# Reviewing a minibinder for a Microviridae nonstructural protein

The target was a nonstructural protein from unclassified Microviridae, or possibly one domain of it. Its site combined hydrophobic side chains from strands, helices and loops with several acidic and polar residues.

Target sequence: MHRKRVTMIQKMFSIYDQKSGTFHVPFFKPTHGEAERDFRSAVNDPKSTLNQYPDDFDLYYLGEYDSNVGKFAPLDSPNHCLKAVQCVNPKPLQN

Starting 65-residue minibinder: MIEVKYGKGRAVLMPDGKIIVKYKNIELVFKNISAVEIYVLMIKNSPGPMKEIYKVLKKLLKKVN

The predicted pose of the binder on its target:
Amino acid sequence: MHRKRVTMIQKMFSIYDQKSGTFHVPFFKPTHGEAERDFRSAVNDPKSTLNQYPDDFDLYYLGEYDSNVGKFAPLDSPNHCLKAVQCVNPKPLQN
Amino acid sequence: MIEVKYGKGRAVLMPDGKIIVKYKNIELVFKNISAVEIYVLMIKNSPGPMKEIYKVLKKLLKKVN
Repeated sequence: MHRKRVTMIQKMFSIYDQKSGTFHVPFFKPTHGEAERDFRSAVNDPKSTLNQYPDDFDLYYLGEYDSNVGKFAPLDSPNHCLKAVQCVNPKPLQN
Repeated sequence: MIEVKYGKGRAVLMPDGKIIVKYKNIELVFKNISAVEIYVLMIKNSPGPMKEIYKVLKKLLKKVN
């Protein structure tokens, strides 16, 4: 099996900070599933601000990059994917 | 002002708290160190130029503790 091209990463995402009213620096993931999985993992990292203030952050999908022609195709508006608060794992039950 | 270099990448923590990272033609500006901490978690497995940006940002985070 030949190695495929690195250009498989085509979808652009960002994290919106409700307190600042701004989107963070965007990043690319190959699929929605991978973006959501990585976001979920970051939310559950106890060192991250996403874990400490999950009500403040949301994952958005911004558009796609076509690596064959070097063009970005933005959505008309960012599409909401996940709220960080929805991603927080429950703590083990004590009761 | 704190500056780190890694390979062809450079990252600077400015006095106002912003972080500027440069790698070749790419320049990214982060509003504060917390935004960088989040960003590196999202890009740590990225290939190509983002891999180098990840490395220089990780180096900055180590220096600012």

None of these binders was made or assayed, so all structures and binding effects are computed predictions.

At the start, the binder's first helix set Ile38, Tyr39, Leu41 and Met42 against the site. Leu28 and Phe30, on its fourth strand, lay against target Val25, while Lys31 in the following loop formed a salt bridge with target Asp17.

## Tyr39His and Pro47Ser

On this prediction, Tyr39His with Pro47Ser made binding stronger. In the first helix, Tyr39 had touched target Val25 and Phe27 and hydrogen-bonded to the Pro26 backbone, whereas histidine kept only the Val25 contact. Loop residue Pro47 had grazed target Ile9, and serine found no lasting partner. These losses did not explain the gain, and neither substitution could be credited alone. Both were carried forward in the incumbent, the best design so far.

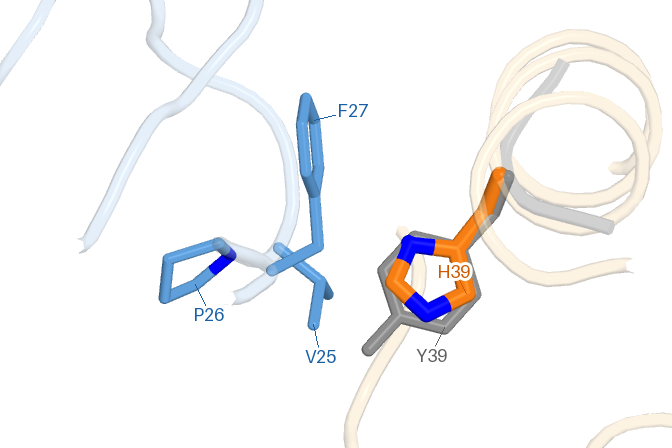
Tyr39His beside target Val25, Pro26 and Phe27, with the old side chain gray, the new one orange and target residues blue. Throughout, dashed lines are the polar contacts of just the one model drawn; the text goes by what most predictions agree on, which may be fewer bonds.

## Met42Phe

As a variant of the incumbent, Met42Phe was predicted to be a weaker binder. Met42 nestled among target Ile15, Phe27, Asp38 and Phe39, its backbone hydrogen-bonded to target Lys29. Phenylalanine preserved all this and also reached target Ala42 and Leu50. A rigid ring may have fitted the pocket less comfortably than flexible methionine, despite touching more of it.

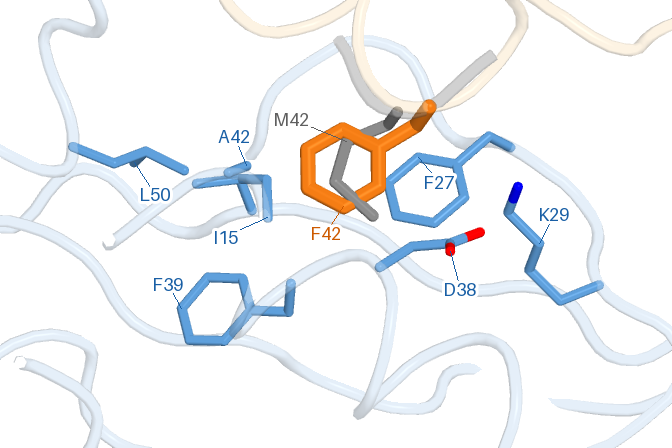
Met42Phe among target Ile15, Phe27, Lys29, Asp38, Phe39, Ala42 and Leu50.

## Met42Asp

I'd call Met42Asp a heavy loser for predicted binding. The mutant could not be placed reliably on the target, leaving its contacts unknown. In methionine's place, a short, charged aspartate would probably shed water without filling the largely hydrophobic pocket, and could repel target Asp38.

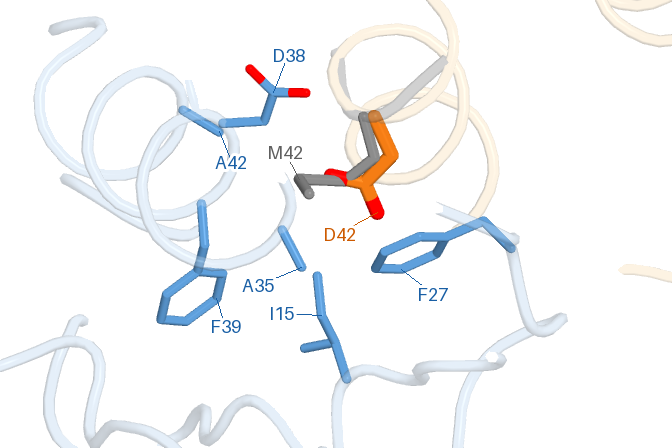
Met42Asp laid onto the earlier design's pose, near target Ile15, Phe27, Asp38 and Phe39.

## Lys31Thr and Ala35Tyr

As modelled, Lys31Thr with Ala35Tyr weakened binding. Threonine gave up the loop lysine's salt bridge to target Asp17 and its hydrogen bonds to target Ser20 and Thr22. In the first helix, Tyr35 retained alanine's contact with target His24 and hydrogen-bonded to target Asp17 and Ser20. Those neutral bonds may have been a poor exchange for a charge pair, though either substitution could have caused the decline.

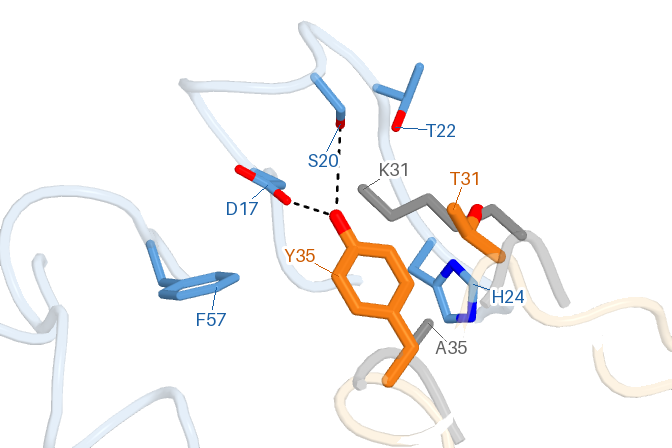
Lys31Thr and Ala35Tyr with target Asp17, Ser20, Thr22, His24 and Phe57.

## His39Phe and Met42His

The mutant carrying His39Phe and Met42His was a far weaker predicted binder than the incumbent. His39 had rested on target Val25 and Met42 had occupied the pocket, but no trustworthy arrangement emerged for their replacements. A polar histidine in that pocket was a plausible cause, although its effect could not be separated from the phenylalanine's.

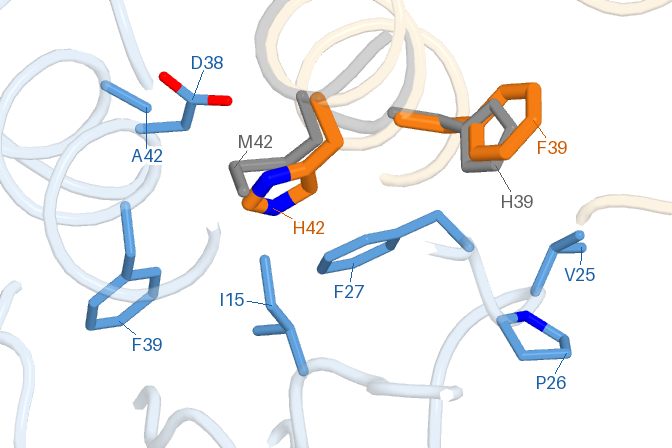
His39Phe and Met42His superimposed on the earlier design's pose, near target Ile15, Val25, Phe27 and Phe39.

## Ala35Leu

I'd count Ala35Leu a major loss for computed binding. Leucine touched target His24, as alanine had, but binder Lys31 lost its salt bridge to target Asp17, and binder Ile38 parted from target His24 and Thr49. Accommodating leucine apparently disturbed its neighbours. Size alone seemed an incomplete explanation, since the mutant containing the larger Tyr35 had suffered less.

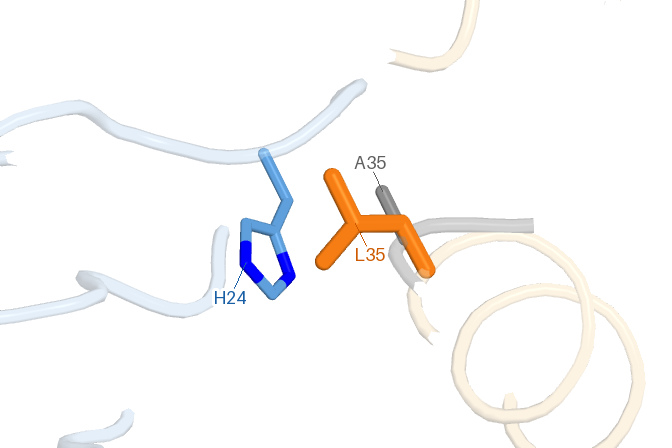
Ala35Leu next to target His24.

## Ile38Trp

On this prediction, Ile38Trp made binding much weaker. From the first helix, Ile38 had fitted against target His24, Thr49, Leu50 and Phe57. The tryptophan mutant had no dependable binding position, suggesting that its broad indole was too large for the space isoleucine occupied.

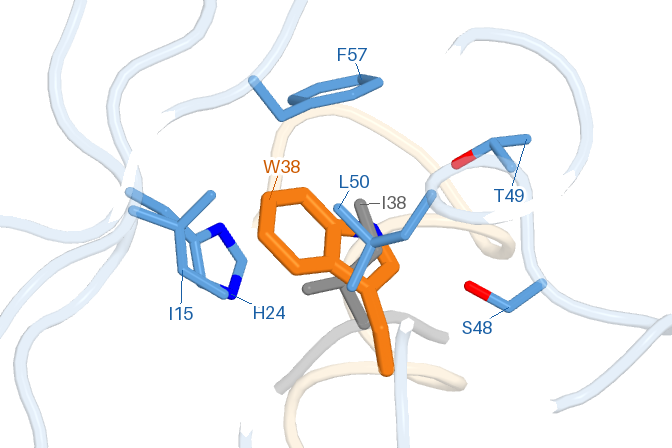
Ile38Trp with target Ile15, His24, Ser48, Thr49, Leu50 and Phe57.

## Ser34Ala

As a variant of the incumbent, Ser34Ala was expected to bind about equally well. Ser34, in the first helix, had hydrogen-bonded to target Thr49. Alanine only brushed that threonine, and binder Ile38 lost contact with it too. The hydrogen bond was probably worth little, perhaps because water could replace it. Serine stayed.

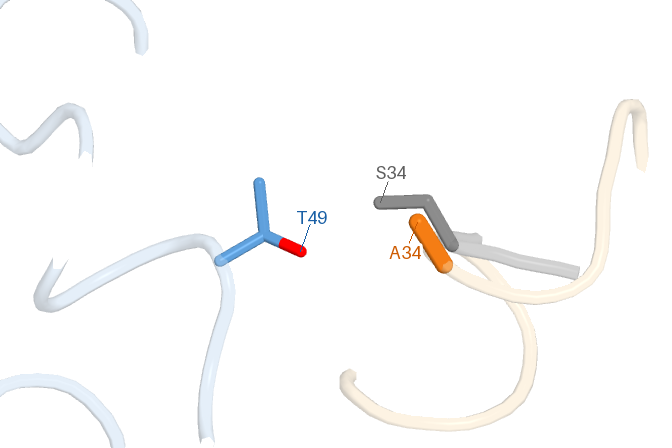
Ser34Ala beside target Thr49.

## Phe30Tyr

I'd call Phe30Tyr a loser for predicted binding. Both rings lay against target Val25 from the fourth strand, and in the mutant, binder His39 gained a hydrogen bond to the backbone of target Pro26. The contacts offered no explanation for the decline.

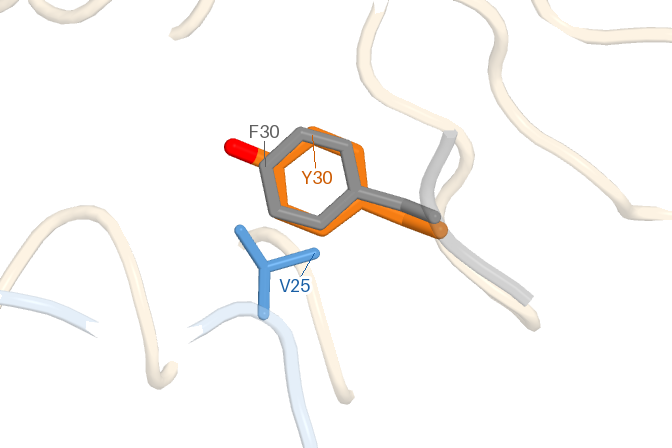
Phe30Tyr beside target Val25.

## Glu37Tyr

As computed, Glu37Tyr strengthened binding. This first-helix glutamate had merely skimmed target Thr49. Tyrosine hydrogen-bonded to target Asp45 and lay along the loop formed by target Asp45, Lys47 and Ser48. It likely helped by covering that loop and replacing a negative charge with a hydrogen-bond donor near an aspartate.

The mutant became the incumbent even though binder Ser34 lost its hydrogen bond to target Thr49, and binder Ile38 its contacts with target His24 and Thr49.

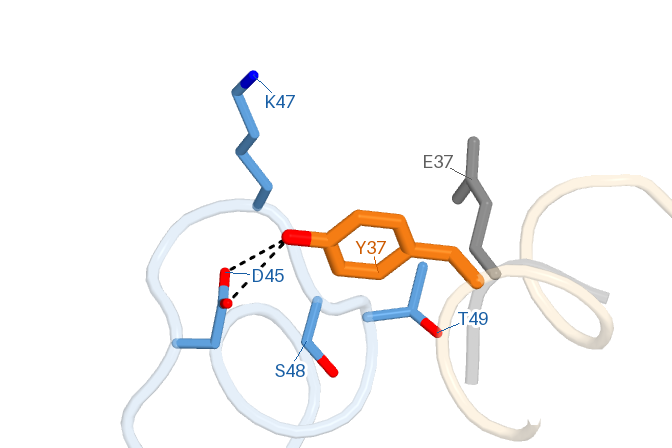
Glu37Tyr with target Asp45, Lys47, Ser48 and Thr49.

## His39Ile

Against the new incumbent, His39Ile was a much weaker binder in the model. His39 had by now both touched target Val25 and hydrogen-bonded to its backbone. Isoleucine did neither, meeting target Phe27 instead. The position may have preferred a flat ring with a polar group, which both histidine and the original tyrosine supplied, to a branched hydrocarbon.

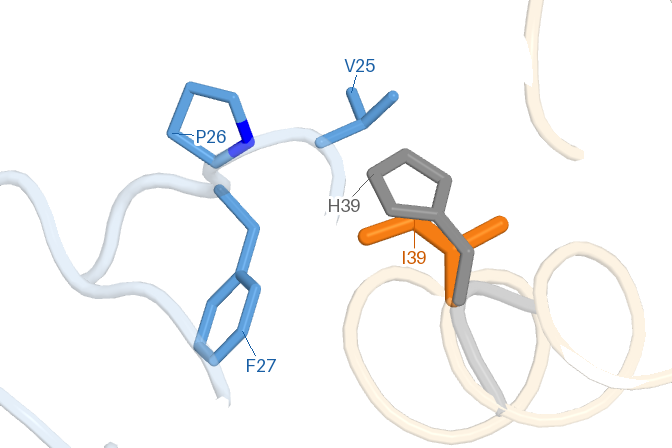
His39Ile near target Val25, Pro26 and Phe27.

## Met50Gln

I'd call Met50Gln a winner for predicted binding. Met50, in the binder's second helix, had made no persistent contact. Glutamine rested against target Phe28 and hydrogen-bonded to its backbone, while binder His39 and Ile43 gained contact with target Phe27. The amide plausibly added an anchor that also settled the first helix against this strand. Gln50 joined the incumbent.

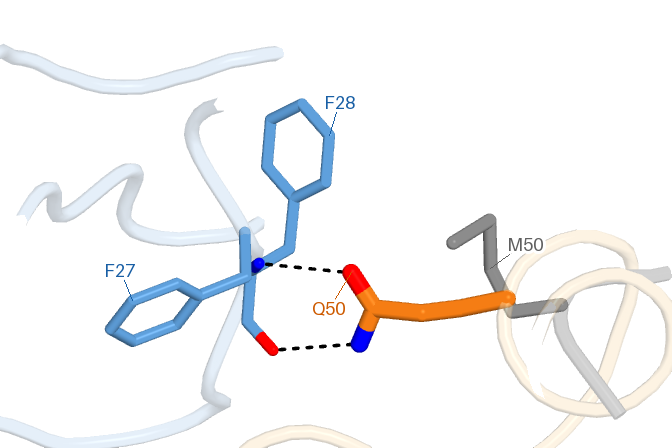
Met50Gln beside target Phe27 and Phe28.

## Lys5Arg and Ser34Asp

On this prediction, Lys5Arg with Ser34Asp left binding about the same. Neither lysine nor arginine engaged the target steadily from the first strand. Asp34 met target Thr49 more fully than serine had, without evident benefit, consistent with position 34 being tolerant. Neither substitution was kept.

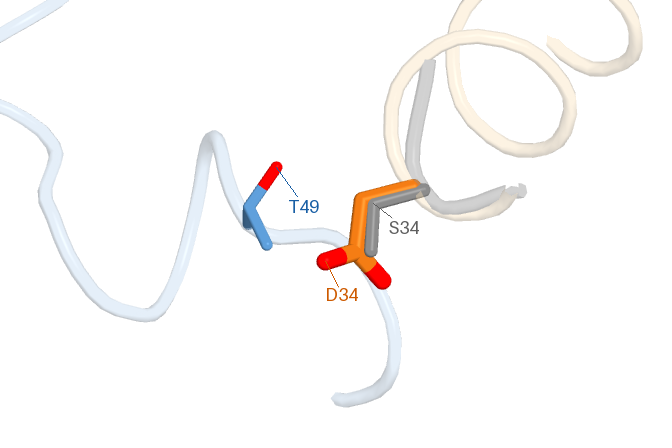
Ser34Asp next to target Thr49.

## Leu41Asn

As a variant of the incumbent, Leu41Asn was predicted to bind far more weakly. Leu41, in the first helix, had covered target Ala42 and Asp45. Asparagine still touched the alanine and hydrogen-bonded to the aspartate, and binder Ile38 picked up target Phe57. These additions presumably could not repay the loss of leucine's hydrophobic surface, and asparagine's poorer fit to helices may have added to the cost.

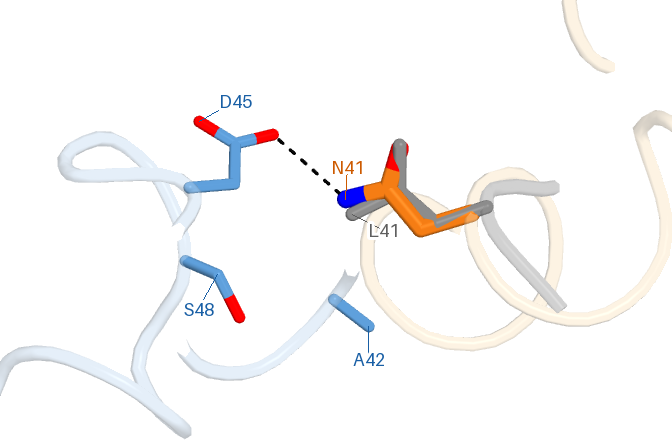
Leu41Asn with target Ala42, Asp45 and Ser48.

## Ile43Asn and Gln50Leu

I'd judge Ile43Asn with Gln50Leu a severe loss for modelled binding. In the first helix, Asn43 scarcely reached target Phe27, which isoleucine had leaned on, and binder His39 lost that ring too. Binder Leu50 kept neither glutamine's contact with target Phe28 nor the hydrogen bond to its backbone. Binder Ser34 gained contact with target Thr49, but a loosened hold on the target strand probably mattered more. The blame could not be divided between the substitutions.

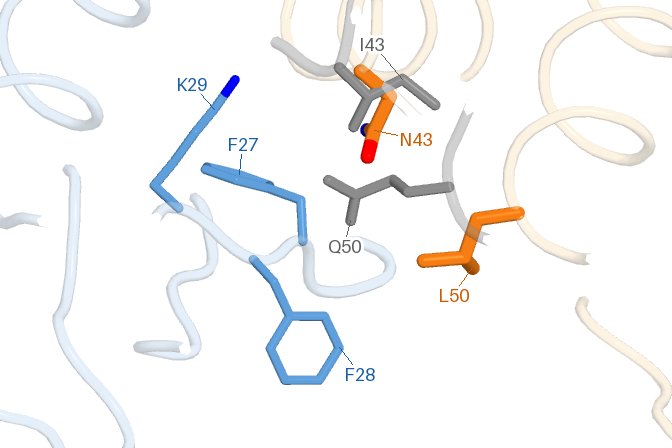
Ile43Asn and Gln50Leu near target Phe27, Phe28 and Lys29.

## Ser34Ala and Met42Ser

As predicted here, Ser34Ala with Met42Ser made binding far weaker. Ser34 had only grazed target Thr49, whereas Met42 had engaged target Phe27, Lys29, Asp38 and Phe39. The mutant yielded no reliable complex. Because Ser34Ala alone had been neutral in an earlier incumbent, Met42Ser was the likelier cause, with a small, polar serine presumably leaving the pocket unfilled.

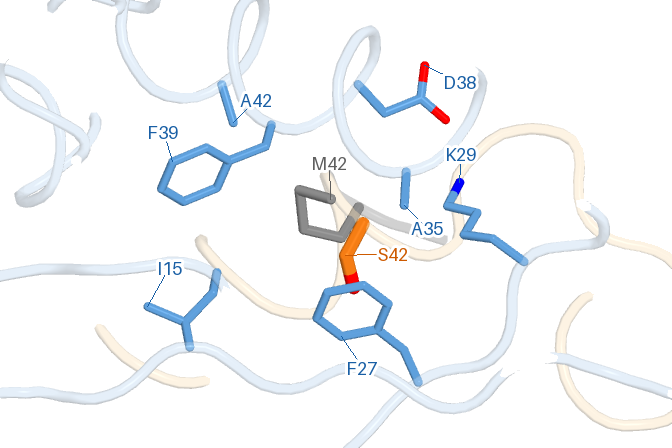
Met42Ser overlaid on the earlier design's pose, near target Ile15, Phe27, Lys29, Asp38 and Phe39.

## The design with Glu37Tyr, Tyr39His, Pro47Ser and Met50Gln

The best design overall carried Glu37Tyr, Tyr39His, Pro47Ser and Met50Gln. Its predicted binding was far better than the starting design's, and its interface was modelled with confidence.

Final sequence: MIEVKYGKGRAVLMPDGKIIVKYKNIELVFKNISAVYIHVLMIKNSSGPQKEIYKVLKKLLKKVN

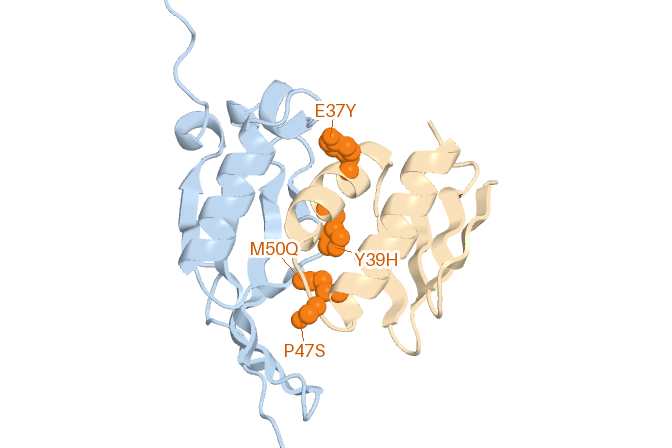
The whole final complex, with the target pale blue, the binder pale orange and side chains that differ from the start as orange spheres.

## What the target wanted from a binder

The predictions favored a hydrophobic core on the binder's first helix: Ile38 against target Leu50, Leu41 against target Ala42 and Asp45, and flexible Met42 among target Phe27, Asp38 and Phe39. Around it, they favored side chains that combined packing with polar groups: Tyr37 at target Asp45, His39 over target Val25 and Phe27, and Gln50 at the backbone of target Phe28. The best design also retained Leu28 and Phe30 on target Val25, Ile43 on target Phe27, and Lys31 paired with target Asp17, though of these only Phe30 was varied alone.

The predictions argued against aromatic enlargement at binder positions 38 and 42, polar replacements at 41 and 42, leucine at 35, isoleucine at 39 and tyrosine at 30. Position 34 appeared forgiving. Overall, they favored preserving the core's shape and adding hydrogen bonds with packing from positions that had made little contact.